The target is the non-catalytic subunit of a class II D-tagatose-bisphosphate aldolase from Gammaproteobacteria, or possibly one domain of it. Its binding site combines an exposed strand with helices bearing hydrophobic and arginine-rich patches.

Target sequence: MNRVIAIVVQPGVEFDHTQIIHYQPQAAKALSDWIKETPMVYEAHSTDYQTRQAYRALVRDHYAILKVGPALTFALREAIFALAQMENELVSPEQRSRVLEVIDEVMLNEPGYWKKYYRPTWSQAMVDIHFSLSDRIRYYWPHPRIRQSVEKLIANLNNVTLPLGLISQFMPVQFERLSEGVLTPTPHNLIIDKIQDVLRAYRFGCTPDVA

Starting minibinder, 65 residues long: MFLFIDIGLFGYMDNTDTEKLTLLSELQMQDVSVVPSPKGDGIYVIAPNGDIYFFDYDDNLTKVK

All structures and binding effects here are computed, not measured.

The binder's first strand pairs with the target's strand, with backbone hydrogen bonds running from Val32 and Val34 to target Val68 and Leu66. Each variant is compared with the current lead, initially the starting design, and every mutation is in the binder.

What happens when Val35→Leu is combined with Asp59→Tyr? The modelled interface deteriorates sharply, and no reliable pose emerges. Val35, in the first strand, had rested against target Ile65, while Asp59, in the fourth, formed salt bridges with target Arg177, Arg200 and Arg203. Losing that charge pairing is a plausible cause, but the mutations cannot be judged separately.

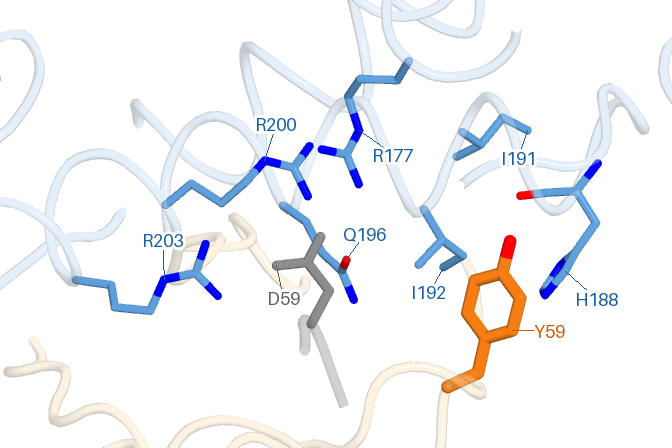
Asp59→Tyr is laid onto the earlier pose near target Arg177, Arg200 and Arg203, with the old side chain gray, the new one orange and target residues blue. Dashes in these pictures mark polar contacts in a single prediction; a bond that most other predictions lack is treated as absent in the text.

How do Gln30→Tyr and Phe55→Tyr fare together? Again the modelled interface deteriorates greatly, leaving the binder's placement uncertain. Loop residue Gln30 only grazed target Arg138, whereas Phe55, in the third strand, nestled among target Gln196, Leu199, Arg200 and Arg203. An added hydroxyl may fit poorly there, though either mutation could be responsible.

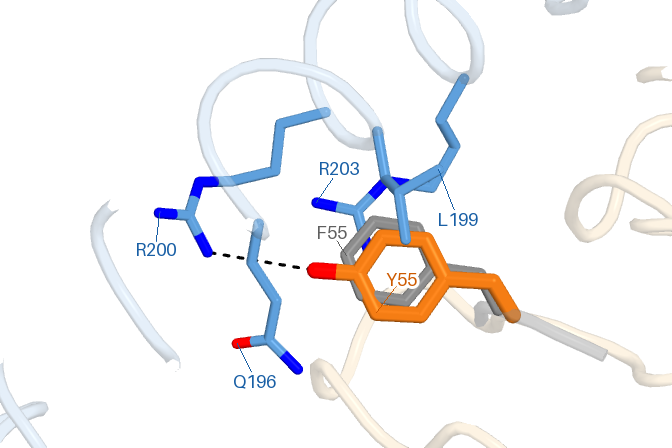
Phe55→Tyr is shown with target Gln196, Leu199, Arg200 and Arg203.

What does Ser25→Tyr do in the first helix? The modelled interface deteriorates. Tyrosine leans on target Pro142, which serine scarcely reached, but the binder shifts and its Asp31 loses contact with target Lys67. The ring may be too bulky for this spot.

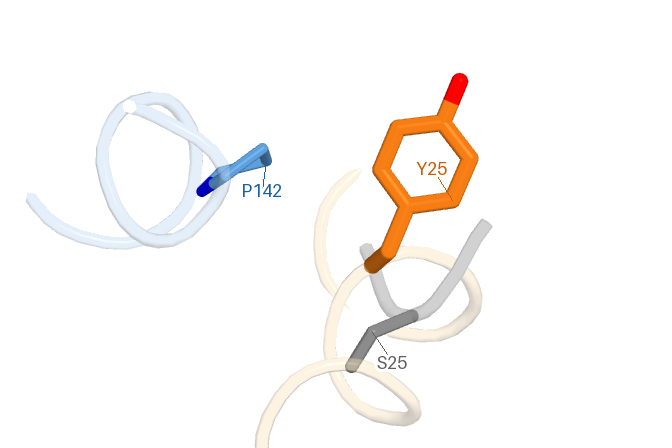
Ser25→Tyr appears beside target Pro142, with the old binder laid onto the new pose.

What about Gly8→Ala with Phe55→Asp? This pair also makes the modelled interface deteriorate. Loop position 8 has no consistent target contact in either form. Asp55 gains a salt bridge to target Arg203 but gives up phenylalanine's broad packing, probably a poor exchange, although the alanine may contribute.

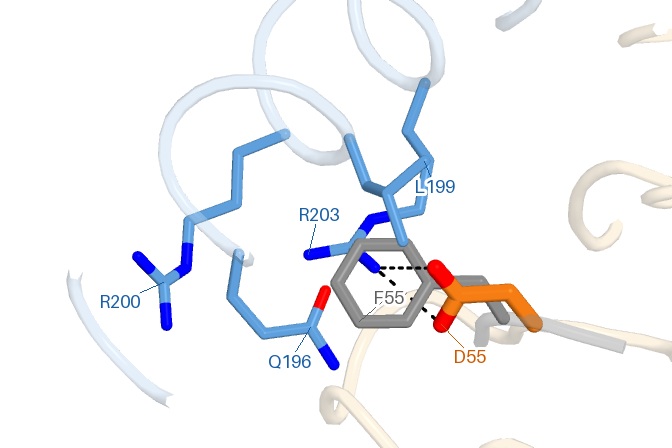
Phe55→Asp is shown with target Gln196, Leu199, Arg200 and Arg203.

Does Met13→Ile, in a loop, make a difference? Yes, the modelled interface deteriorates. Methionine lay against target Pro142, while isoleucine finds no steady partner, perhaps because it is shorter and branched. The binder moves, and a new contact between its Lys20 and target Ile192 does not compensate.

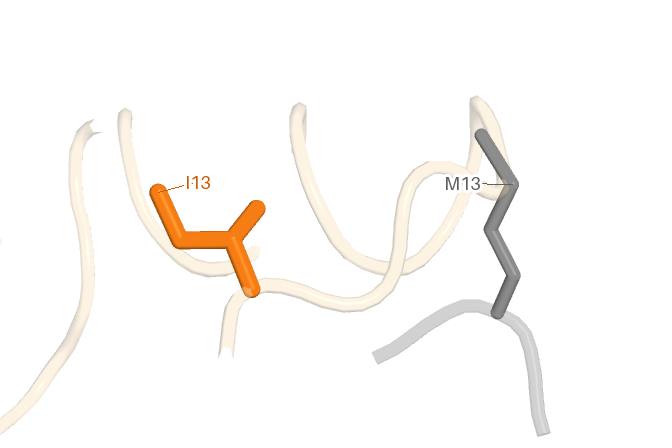
Met13→Ile is shown with the old binder laid onto the new pose and no target residue near enough to draw.

What follows from Tyr57→Lys, in another loop? The modelled interface improves greatly, and this variant becomes the current lead. Tyrosine packed against target Arg203 and Thr207 and hydrogen-bonded to the latter, whereas lysine merely brushes Arg203. The binder resettles, however, bringing its Ile43 against target Tyr202 and its Asp59 against target Arg200. Removing the ring may let these neighbours sit better.

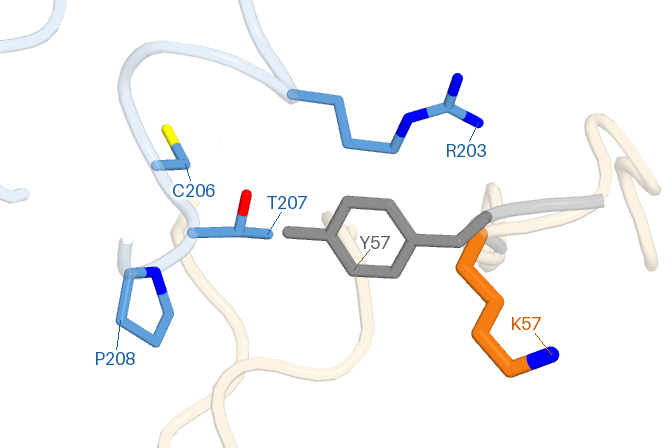
Tyr57→Lys is shown with target Arg203, Cys206, Thr207 and Pro208.

How does Val45→Ile affect the second strand's fit? The modelled interface is essentially unchanged, so the mutation is set aside. Isoleucine rests on target Leu199, which valine only skimmed, but the pose shifts and the extra contact brings no clear benefit.

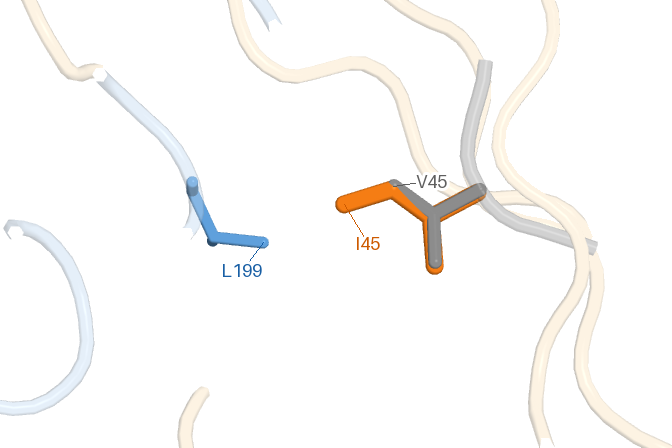
Val45→Ile appears beside target Leu199.

And Gly42→Glu, in the same strand? Here the modelled interface deteriorates. Glycine lay at the fringe of target Arg203 and Thr207. In the altered pose, glutamate grazes target Arg203 and Cys206 without forming a salt bridge, so a nearby opposite charge is no guarantee of pairing.

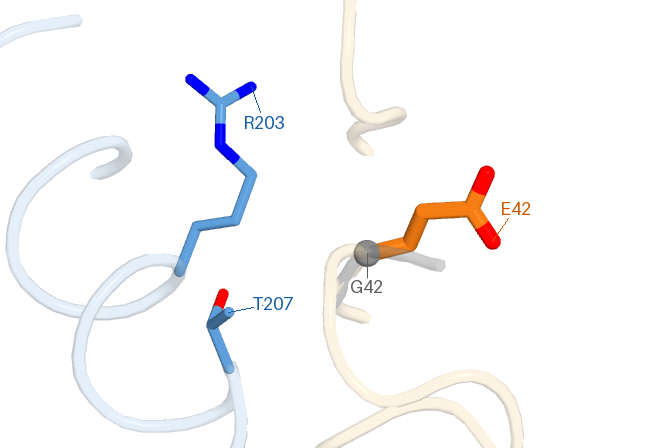
Gly42→Glu is shown with target Arg203 and Thr207.

What comes of Asp59→Pro alone? The modelled interface deteriorates severely. The salt bridges to the target's arginine cluster vanish, and proline hardly reaches target Gln196. The binder shifts, bringing its Leu61 against target Leu199. The lost charge probably matters, though proline may also distort the strand.

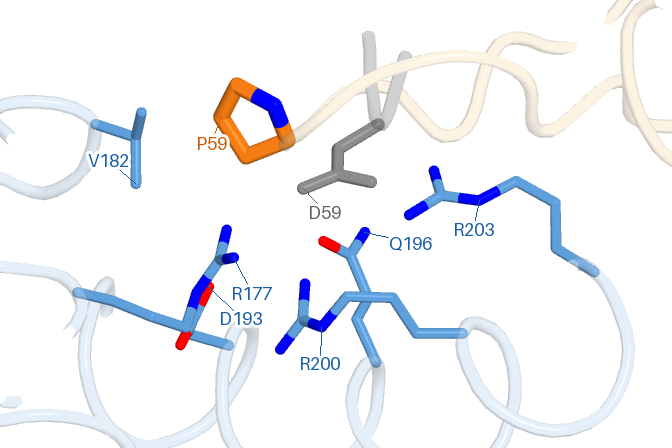
Asp59→Pro is shown with target Arg177, Gln196, Arg200 and Arg203.

How does the helix take Ser25→Leu? The modelled interface improves, and Leu25 joins Lys57 in the current lead. Serine had no stable contact by this point, and leucine only brushes target Leu76. As the pose adjusts, binder Asp6 meets target Arg147 and binder Ile7 meets target Leu76 and Trp141, while binder Asp31 leaves target Val68. The benefit seems indirect, perhaps because leucine favors a helix and is smaller than tyrosine.

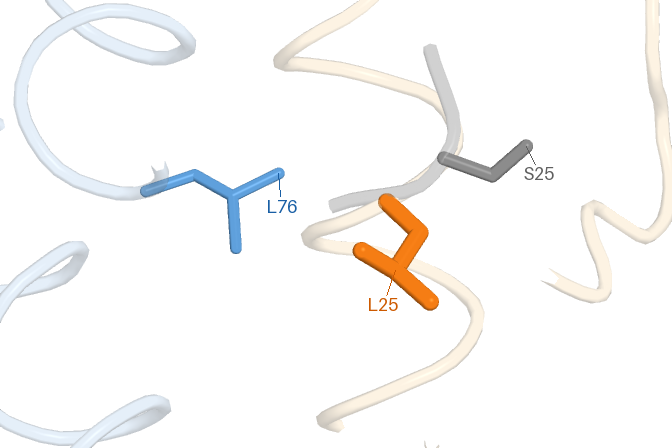
Ser25→Leu appears beside target Leu76, with the old binder laid onto the new pose.

What if Gly11→Leu accompanies Asp59→Tyr? The modelled interface deteriorates steeply, with no dependable pose. Loop residue Gly11 had been in faint contact with target Ile154 and His188. Leucine's effect is not isolated, but every variant lacking Asp59 has fared badly, which points to the lost salt bridges.

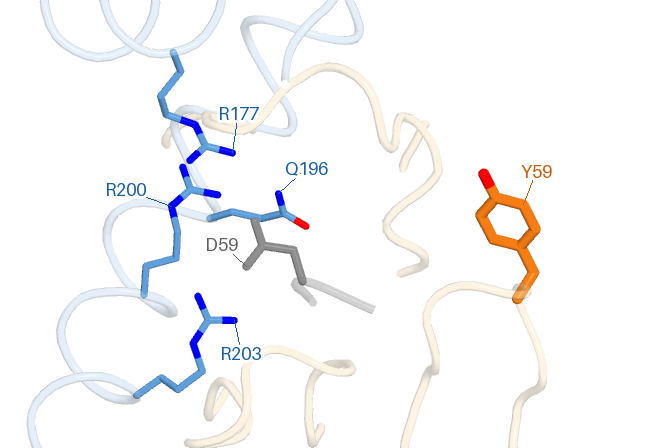
Asp59→Tyr is laid onto the earlier pose near target Arg177, Gln196, Arg200 and Arg203.

What results from Gly11→Lys together with Val45→Ile? The modelled interface improves, and both mutations enter the current lead. Lys11 trades glycine's faint contacts for packing against the oppositely charged target Glu151, and Ile45 again meets target Leu199. Binder Ile7 also reaches target Pro142, although binder Asp6 now lies near the like charge of Glu151. Since Val45→Ile alone was neutral in an earlier lead, lysine is the likelier contributor.

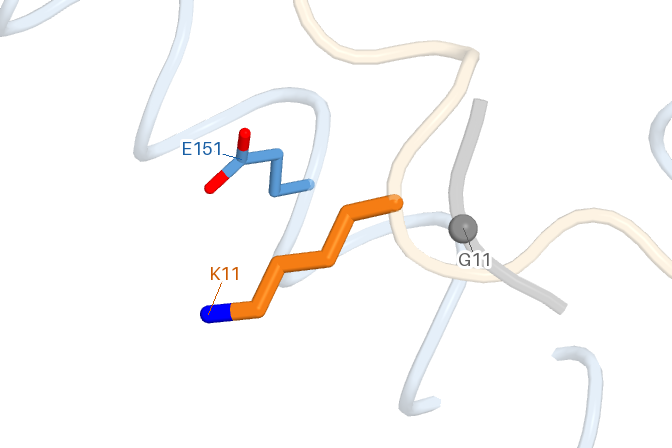
Gly11→Lys appears beside target Glu151.

What does Pro36→Trp do in the first strand? It makes the modelled interface deteriorate markedly. Proline fitted against target Val59, Ala64 and Cys206, and tryptophan loses Val59. Hydrogen bonds from binder Tyr12 to target Asn158 and binder Lys20 to target Gln196 also disappear, although binder Asp6 gains a salt bridge to target Arg147. This niche appears to suit a compact residue.

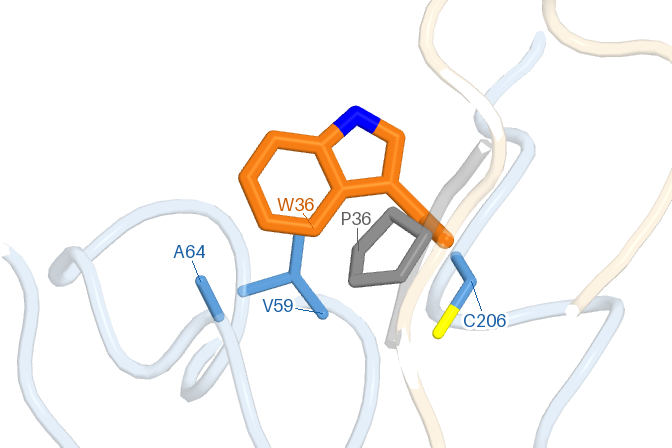
Pro36→Trp is shown with target Val59, Ala64 and Cys206.

How about Val32→Ile, earlier in that strand? The modelled interface deteriorates. Both residues pack and pair backbones with target Val68, so local contacts do not explain it. Elsewhere, binder Phe4 gains target Thr73, but binder Ile7 leaves target Leu76 and binder Gln28 loses its hydrogen bonds to target Thr73 and Arg138.

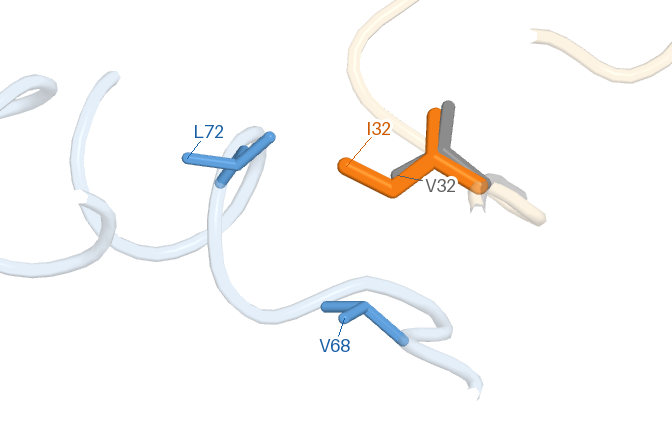
Val32→Ile is shown with target Val68 and Leu72.

What is the effect of Gln28→Glu in the helix? With this mutation, the modelled interface deteriorates. Glutamate keeps the packing against target Leu72, Thr73 and Leu76 and the backbone bond to Arg138, and even reaches Ile195. However, the hydrogen bond to Thr73 is gone, and placing a charge in these largely nonpolar surroundings is probably costly.

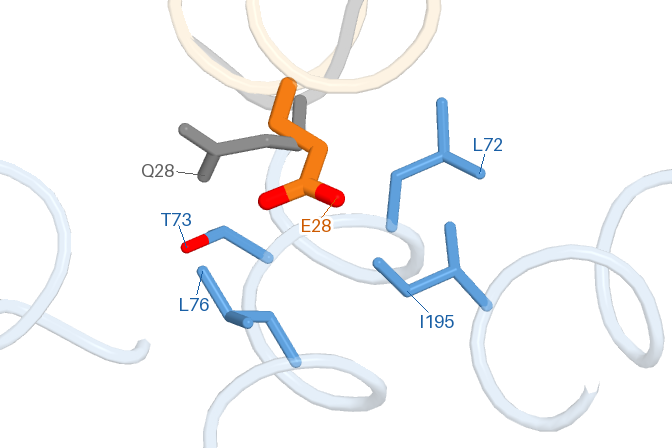
Gln28→Glu is shown with target Leu72, Thr73, Leu76 and Ile195.

Does the loop mutation Ile7→Leu change anything? The modelled interface holds about level, and the current lead keeps isoleucine. Leucine retains target Trp141 and Pro142 but loses Leu76. Other changes seem to balance out: binder Lys11 gains a salt bridge to target Glu151, for example, while binder Leu9 leaves target Ile191.

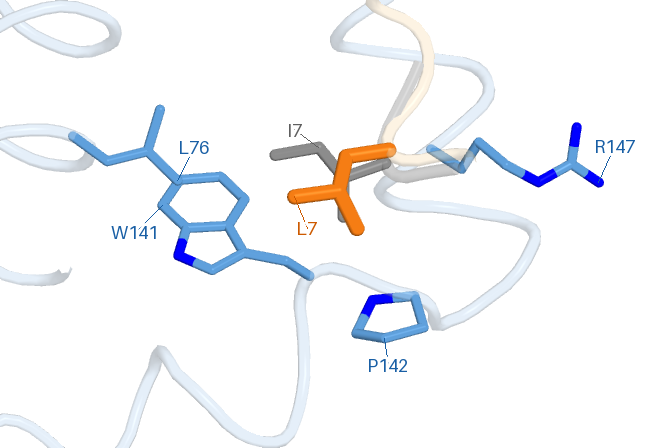
Ile7→Leu is shown with target Leu76, Trp141, Pro142 and Arg147.

Where does Leu25→Pro lead? The modelled interface deteriorates heavily. Leucine's light contact with target Leu76 disappears, and the binder shifts toward target Tyr139, pulling its Asp6 and Ile7 off target Arg147 and Leu76. Proline lacks the backbone hydrogen that a helix uses for bonding, so it probably disrupts this one.

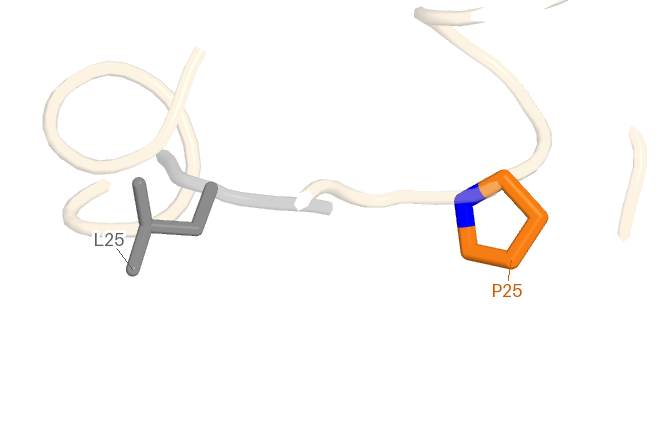
Leu25→Pro is shown with the old binder laid onto the new pose and no target residue near enough to draw.

The best design overall carries Gly11→Lys, Ser25→Leu, Val45→Ile and Tyr57→Lys. Its modelled interface is confidently predicted and greatly improved over the start.

Final sequence: MFLFIDIGLFKYMDNTDTEKLTLLLELQMQDVSVVPSPKGDGIYIIAPNGDIYFFDKDDNLTKVK

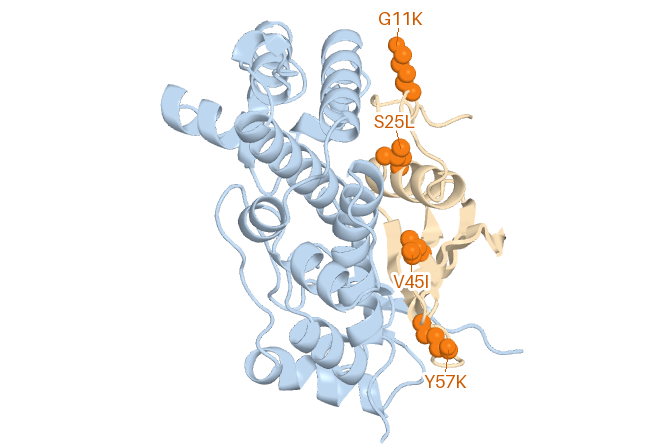
The whole final complex is shown with the target pale blue, the binder pale orange and side chains that differ from the start as orange spheres.

Against this target, the predictions favor a binder that pairs with the exposed strand through Val32 and Val34 and keeps a compact Pro36. They favor hydrophobic side chains at binder positions 43, 45 and 55 against the target helix bearing Leu199 and Tyr202, and an acidic Asp59 facing target Arg177, Arg200 and Arg203. Elsewhere in the binder, they prefer a neutral, hydrogen-bonding Gln28, an aliphatic residue at 7, leucine at 25, lysine over tyrosine at 57 and probably lysine at 11. They disfavor replacing Asp59, enlarging Val32 or Pro36, and introducing proline or tyrosine at 25, isoleucine at 13, or glutamate at 28 or 42.